# Mutating a nanobody against a STAS domain-containing protein

The target is a STAS domain-containing protein: MPMSIATMDNAVRDDEAEFRLDTIVRSDGNNILRAFGELDMSTRAEFVHGLDRLAAVSSVVTIDLSEVSFVYSGVANAIVDATYTHPGKIVIHAPARSVRMVLDVLGAGDLFVDAPGS

The starting nanobody, numbered sequentially along its chain, is: QVQLVESGGGLVQPGGSLRLSCAASGFTFSKYAMNWVRQPPGKGLEWVSGINEKGSSRTYADSVEGRFTIIRDNDKKMVYLQMTSLKTEDTAVYYCARENSDDDDPEGEYYTVEGQGTQVTVSS

In silico complex, binder last:
Amino acid sequence: MPMSIATMDNAVRDDEAEFRLDTIVRSDGNNILRAFGELDMSTRAEFVHGLDRLAAVSSVVTIDLSEVSFVYSGVANAIVDATYTHPGKIVIHAPARSVRMVLDVLGAGDLFVDAPGS
Amino acid sequence: QVQLVESGGGLVQPGGSLRLSCAASGFTFSKYAMNWVRQPPGKGLEWVSGINEKGSSRTYADSVEGRFTIIRDNDKKMVYLQMTSLKTEDTAVYYCARENSDDDDPEGEYYTVEGQGTQVTVSS
């Protein structure tokens, strides 16, 4: 039973600064997608769209989750799905243990890197 | 009639800071992604940074990552470029540009330079 959507009792990210994607375009094609805030149902579509667009034009995309405080399992699954859609192109920087554990449980453990863009 | 007016340039020393401003009028500002591009002396246009309609997605050239920040204020119809740790290679005329798409090809995004730009000179 996926969930879970954990319905937030308040929610709403009504401040544009809460969720953000920063993209760093590098000349070697090893680009960085840096996310801020929470990756949940309300931000999933924008995150997945951003990831797919960047991966399509990159040699490697580092998904930098160092500023992410929460990853809903549906978004974590979408990251794993993107690795199959873009084989050999995606690595993940996830220093927070809680974020790393969600991704590791879903089979992304071999994709972790210690620093973005390295 | 799209109007974009850049300001805030000047002469600074290496390591200095500047904030560029772009005032927009003649269109529904909040419906368009915005970009900064620059033209170094004797060279063509070089894309610097972009920001989506609501400010939730920002894109940077590697040469400016960590030093420049693009910001928009939809209520004031402004886009800014906060520049820090400036280097001599940042010397250029800076332009803001609205990102457009072709009605017949929505994935065919493009931008044009509309304003006169603002000169940034980084020199010791």
């Amino acid at each position: 039973m996926p969930m879970s959507i954990a319905t937030m009792d308040n929610a709403v990210r009504d401040d544009e600064a809460e969720f953000r994607l920063d993209t760093i375009v590098r000349s070697d094609g090893n680009n960085i997608l840096r996310a801020f805030g929470e990756l949940d149902m309300s931000t999933r579509a924008e995150f997945v769209h951003g990831l797919d667009r960047l991966a399509a034009v990159s040699s490697v995309v580092t998904i930098d989750l160092s500023e992410v405080s929460f990853v809903y399992s549906g978004v974590a699954n979408a990251i794993v799905d993107a690795t199959y859609t873009h084989p050999g192109k995606i690595v993940i920087h996830a220093p927070a243990r809680s974020v790393r554990m969600v991704l590791d449980v879903l089979g992304a453990g071999d994709l972790f890197v210690d620093a973005p863009g390295s | 009639q799209v109007q974009l007016v850049e300001s805030g340039g000047g002469l600074v020393q290496p390591g200095g800071s500047l904030r560029l401003s772009c005032a927009a009028s003649g269109f529904t500002f909040s419906k368009y992604a915005m970009n900064w591009v620059r033209q170094p002396p004797g060279k063509g246009l070089e894309w610097v940074s972009g920001i989506n309609e609501k400010g939730s997605s920002r894109t940077y050239a590697d040469s400016v990552e960590g030093r420049f920040t693009i910001i928009r204020d939809n209520d004031k119809k402004m886009v800014y470029l906060q520049m820090t740790s400036l280097k001599t290679e940042d010397t250029a005329v800076y332009y803001c540009a609205r990102e457009n798409s072709d009605d017949d090809d929505p994935e065919g995004e493009y931008y044009t330079v509309e304003g006169q730009g603002t000169q940034v000179t980084v020199s010791s």

All structures and binding changes here come from computation, not measurement.

## The binder's strand beside target R20 and L21

If you make R58->Y in this binder, predicted binding goes down. Binder R58 forms backbone hydrogen bonds with target L21 and T23, and rests against target R20 despite their shared positive charge. Tyrosine keeps those backbone groups, yet the mutant has no reliable pose, which suggests the side chain matters too.

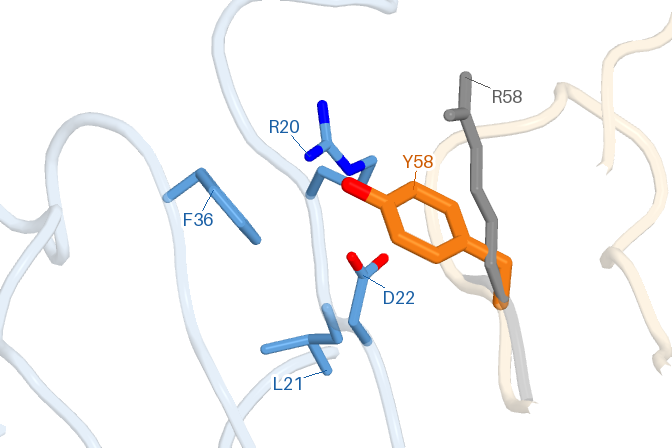
R58->Y near target R20, L21, D22 and F36, with the old side chain gray, the new one orange and target residues blue. Throughout, dashed lines are the polar contacts of just the one model drawn; the description keeps to bonds found in a majority of the models.

The R58->I mutant has lower predicted affinity than the parent sequence, meaning the best design so far. Isoleucine generally suits strands, but it lacks arginine's reach and charge, and this complex cannot be modelled with confidence.

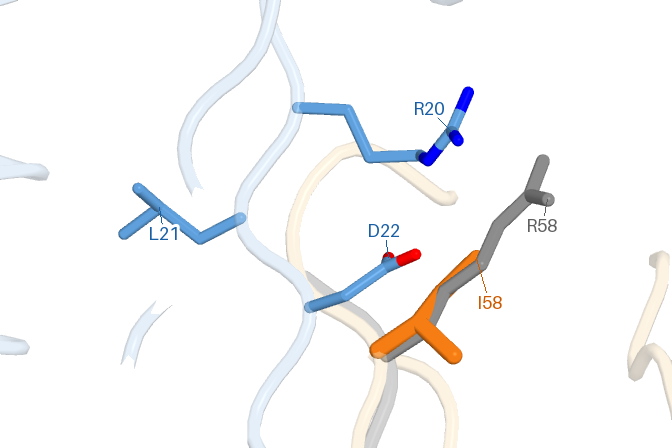
R58->I on the earlier pose, beside target R20, L21 and D22.

## The CDR3 loop and the neighboring strand

Relative to the parent sequence, E107->L is predicted to bind far better. E107, in the binder's third hypervariable loop (CDR3), has no steady partner. The pose shifts with leucine, which lies against target V25 and V57. These nonpolar side chains probably welcome a hydrocarbon more than a charge. E107->L joins the parent sequence.

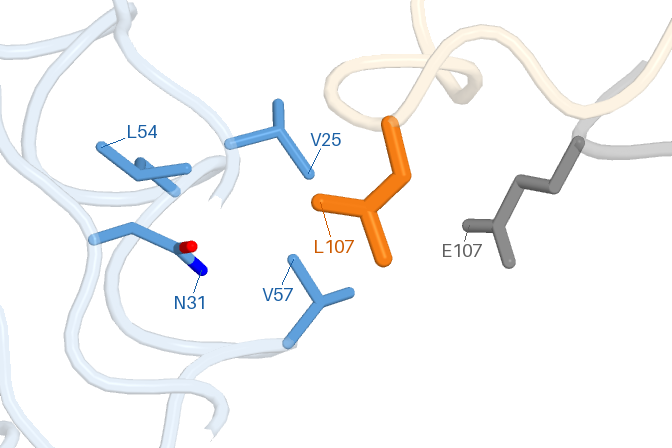
E107->L in the new pose, with target V25, N31, L54 and V57.

Computed affinity following R58->K turns out far lower. Lysine preserves the positive charge, but the pairing with target L21 and T23 gives way to an uncertain placement. Charge alone seems insufficient, and arginine's flat guanidinium group may be what fits against target R20.

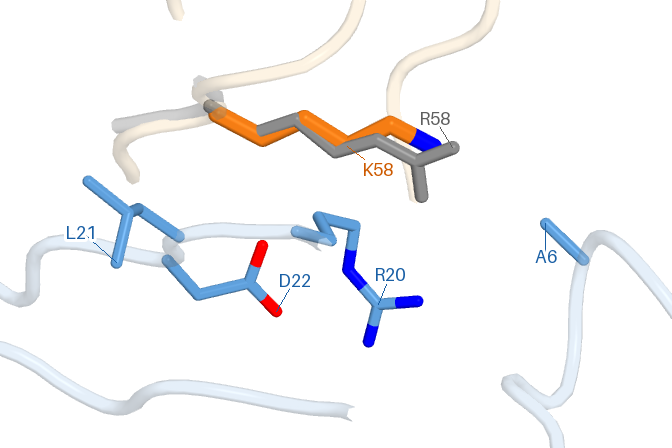
R58->K on the earlier pose, near target A6, R20, L21 and D22.

In short, the prediction for T59->H is much worse. Binder T59 sits against target T23, whereas the histidine mutant finds no dependable pose. A ring may be too bulky here, or less suited to a strand than threonine.

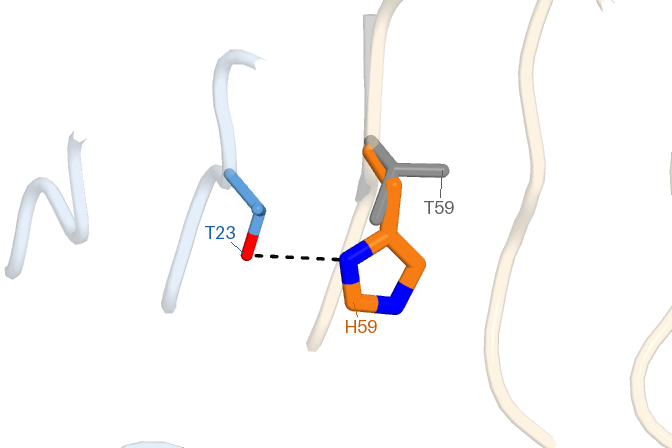
T59->H beside target T23.

The S56->Y mutant shows improved binding in the model. Binder S56 hydrogen-bonds to target E46 and, through its backbone, to target L21. Tyrosine keeps the backbone bond and lays its ring against target F19 and E46. That packing apparently outweighs losing both serine's hydrogen bond and binder K54's salt bridge to target E46. S56->Y is carried forward.

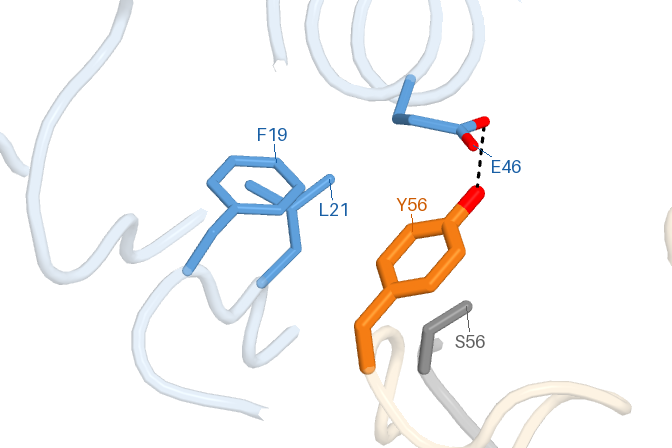
S56->Y with target F19, L21 and E46.

## Around the target's helix

Make L107->H, and predicted binding drops. Leucine's contacts with target V25 and V57 disappear, and histidine finds no lasting replacement. The pose also shifts, and binder D104 loses its hydrogen bond and packing with target H49. Like glutamate, histidine is probably too polar for this patch.

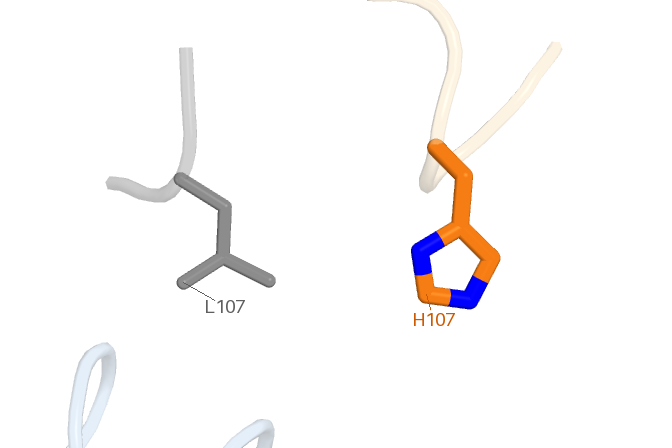
L107->H, with the old binder laid onto the new pose.

For S57->V, modelled affinity is far below that of the parent sequence. Binder S57 only grazes target L21, and valine makes fuller contact. However, the pose moves, separating binder Y56 from target E46 and binder D104 from target H49. The local gain seems to cost more elsewhere.

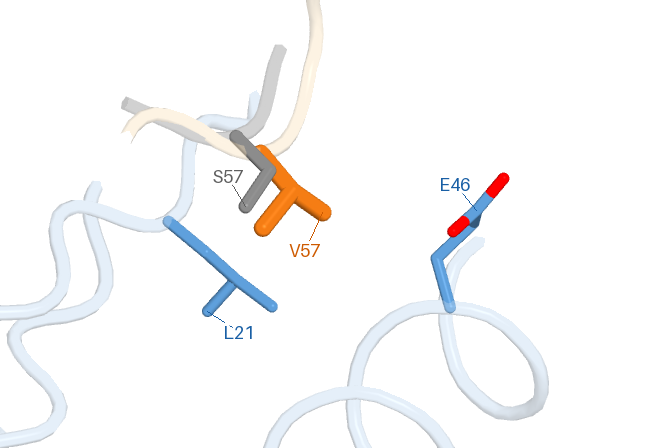
S57->V near target L21 and E46.

Compared with the parent sequence, D103->F is expected to bind about the same. Binder D103 just brushes target R53, and phenylalanine makes no consistent contact. Binder P106 gains packing against target R53 and V57 while binder D104 lets go of target H49, changes that may cancel. The mutation is not kept.

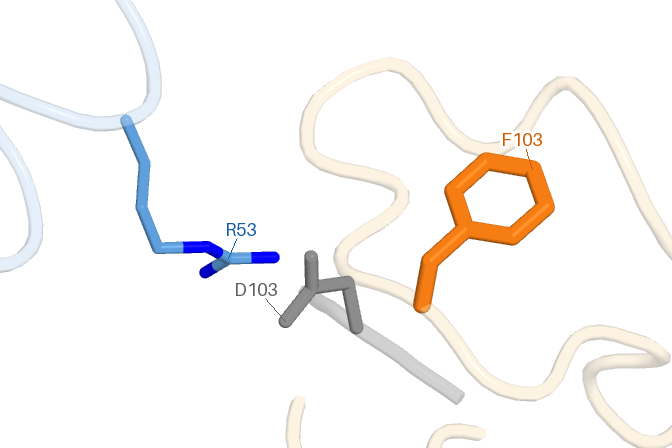
D103->F near target R53.

## The target's strand at R20 to T23

Predicted affinity after R58->K, now alongside binder Y56, comes out far lower. In this parent sequence, arginine adds a salt bridge with target D22 to its other strand contacts. Lysine could in principle make that bridge too, but no trustworthy pose emerges.

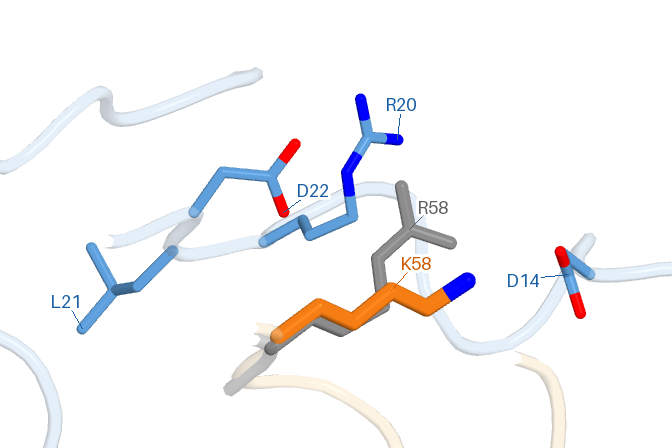
R58->K on the earlier pose, with target D14, R20, L21 and D22.

The computed verdict on R58->Y in this same background is much worse. Neutral tyrosine cannot replace the salt bridge to target D22, and the binder's placement is again unresolved. The gains at binder positions 56 and 107 evidently do not make arginine dispensable.

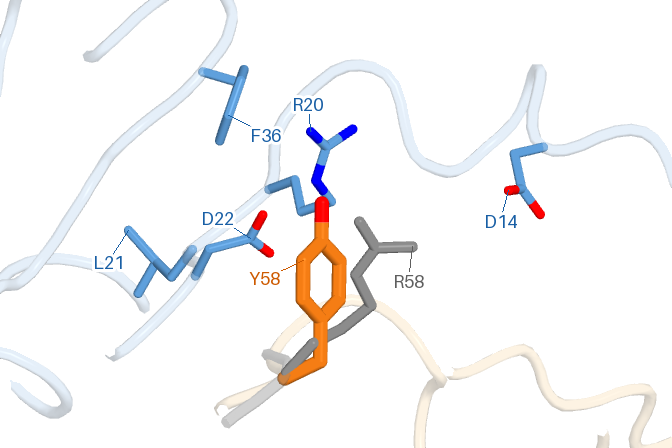
R58->Y on the earlier pose, with target D14, R20, L21, D22 and F36.

## Where the target's strand and helix meet

The D105->F mutant shows stronger predicted binding. Binder D105 has no stable contact, whereas phenylalanine reaches target T23 on the strand and G50, R53 and L54 on the helix. Glycine's lack of a side chain plausibly leaves room for the ring. As the pose shifts, binder D103 settles against target R53, while binder D104 leaves target H49 and binder L107 leaves target V25. D105->F enters the parent sequence.

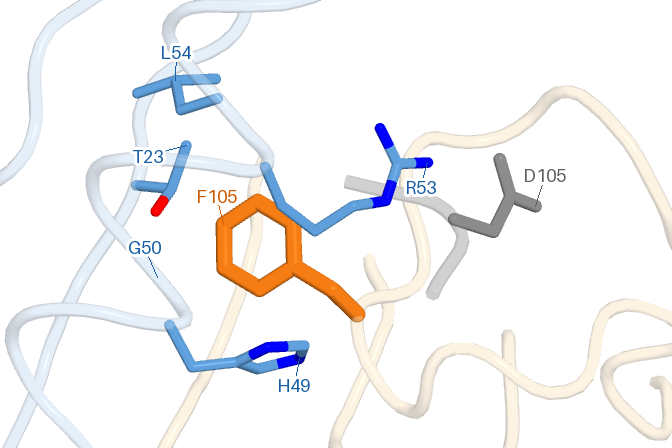
D105->F in the new pose, among target T23, H49, G50, R53 and L54.

If you now make R58->F, predicted binding falls sharply. Arginine's contacts with target R20, L21 and T23 give way to a poorly defined complex. Aromatic, branched and positively charged replacements have all lost ground, pointing to a need for arginine's particular shape and chemistry.

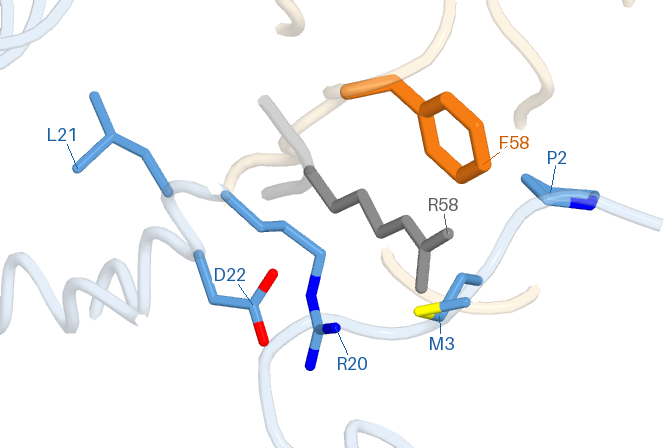
R58->F near target P2, M3, R20, L21 and D22.

The T59->I mutant has lower computed affinity than the parent sequence. Isoleucine touches target T23 as threonine does, but the pose changes. Binder W47 loses target V25, and binder F105 loses target T23 and L54, although binder D103 gains a hydrogen bond to target H49. As with histidine, extra bulk may be the problem.

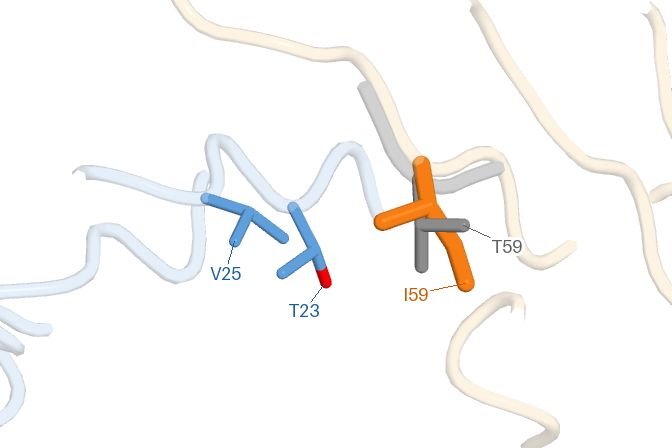
T59->I with target T23 and V25.

Relative to the parent sequence, L107->F is predicted to bind worse. Leucine now rests on target V57, while phenylalanine also reaches target R53 and L54. The contacts do not explain the decline, a reminder that touching more residues need not help.

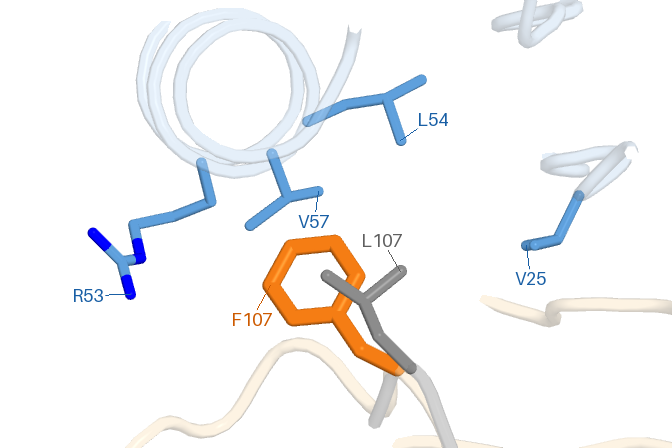
L107->F with target V25, R53, L54 and V57.

## The patch around target L21 and E46

Modelled affinity following S57->V, now with binder F105 present, turns out lower. Serine's light touch on target L21 becomes packing against target L21 and E46, and the pose shifts again. In both backgrounds, the small serine may let the binder sit more favorably.

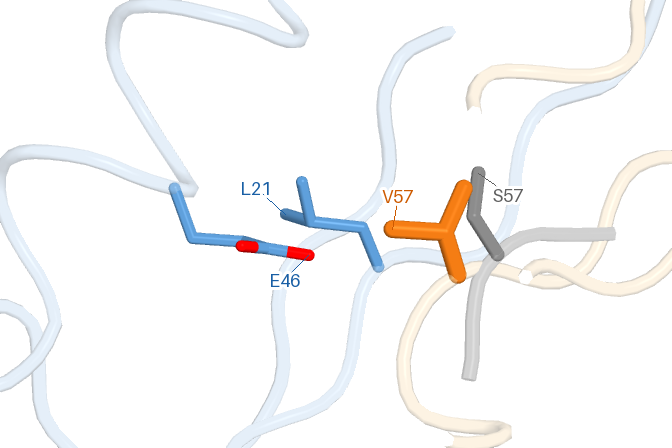
S57->V beside target L21 and E46.

In a word, the prediction for Y56->W is neutral. Tryptophan retains tyrosine's packing with target F19 and E46 and its backbone bond to target L21, and adds packing there. Binder D103 gains a hydrogen bond to target H49, while binder F105 trades target T23 and L54 for L21 and L33. Either ring appears to serve, and the parent sequence keeps tyrosine.

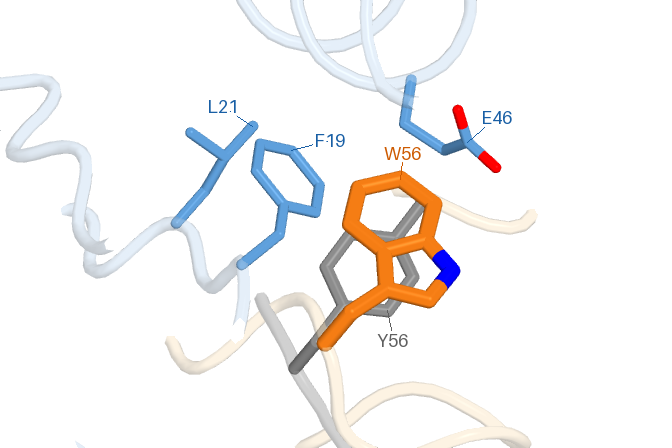
Y56->W with target F19, L21 and E46.

## The whole interface

The best design combines S56->Y, D105->F and E107->L. It is predicted to bind far better than the start, with a confidently modelled interface.

Its sequence is: QVQLVESGGGLVQPGGSLRLSCAASGFTFSKYAMNWVRQPPGKGLEWVSGINEKGYSRTYADSVEGRFTIIRDNDKKMVYLQMTSLKTEDTAVYYCARENSDDDFPLGEYYTVEGQGTQVTVSS

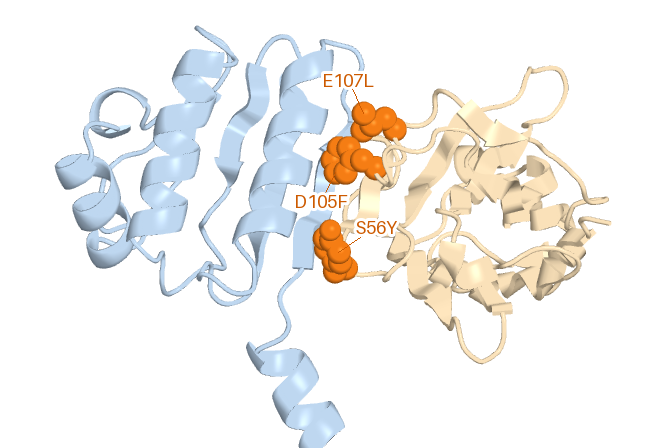
The final complex, with the target pale blue, the binder pale orange and the side chains from S56->Y, D105->F and E107->L as orange spheres.

The predictions favor a binder that pairs with the target's strand, using the backbones of binder R58, Y60 and D62 to hydrogen-bond with target L21, T23 and V25. Binder W47 covers target V25, and binder E65 and D103 form salt bridges with target R34 and R53, respectively, though replacing D103 is tolerated in the one background tested.

Around that strand, the predictions reward nonpolar packing at particular binder positions: tyrosine or tryptophan at 56 against target F19 and E46, phenylalanine at 105 between the target's strand and helix, and leucine at 107 against target V57.

They also favor keeping arginine at binder position 58, with the small serine and threonine at 57 and 59. The changes they argue against are replacing that arginine, even with lysine, enlarging its neighbors, and putting a polar or aromatic side chain at 107.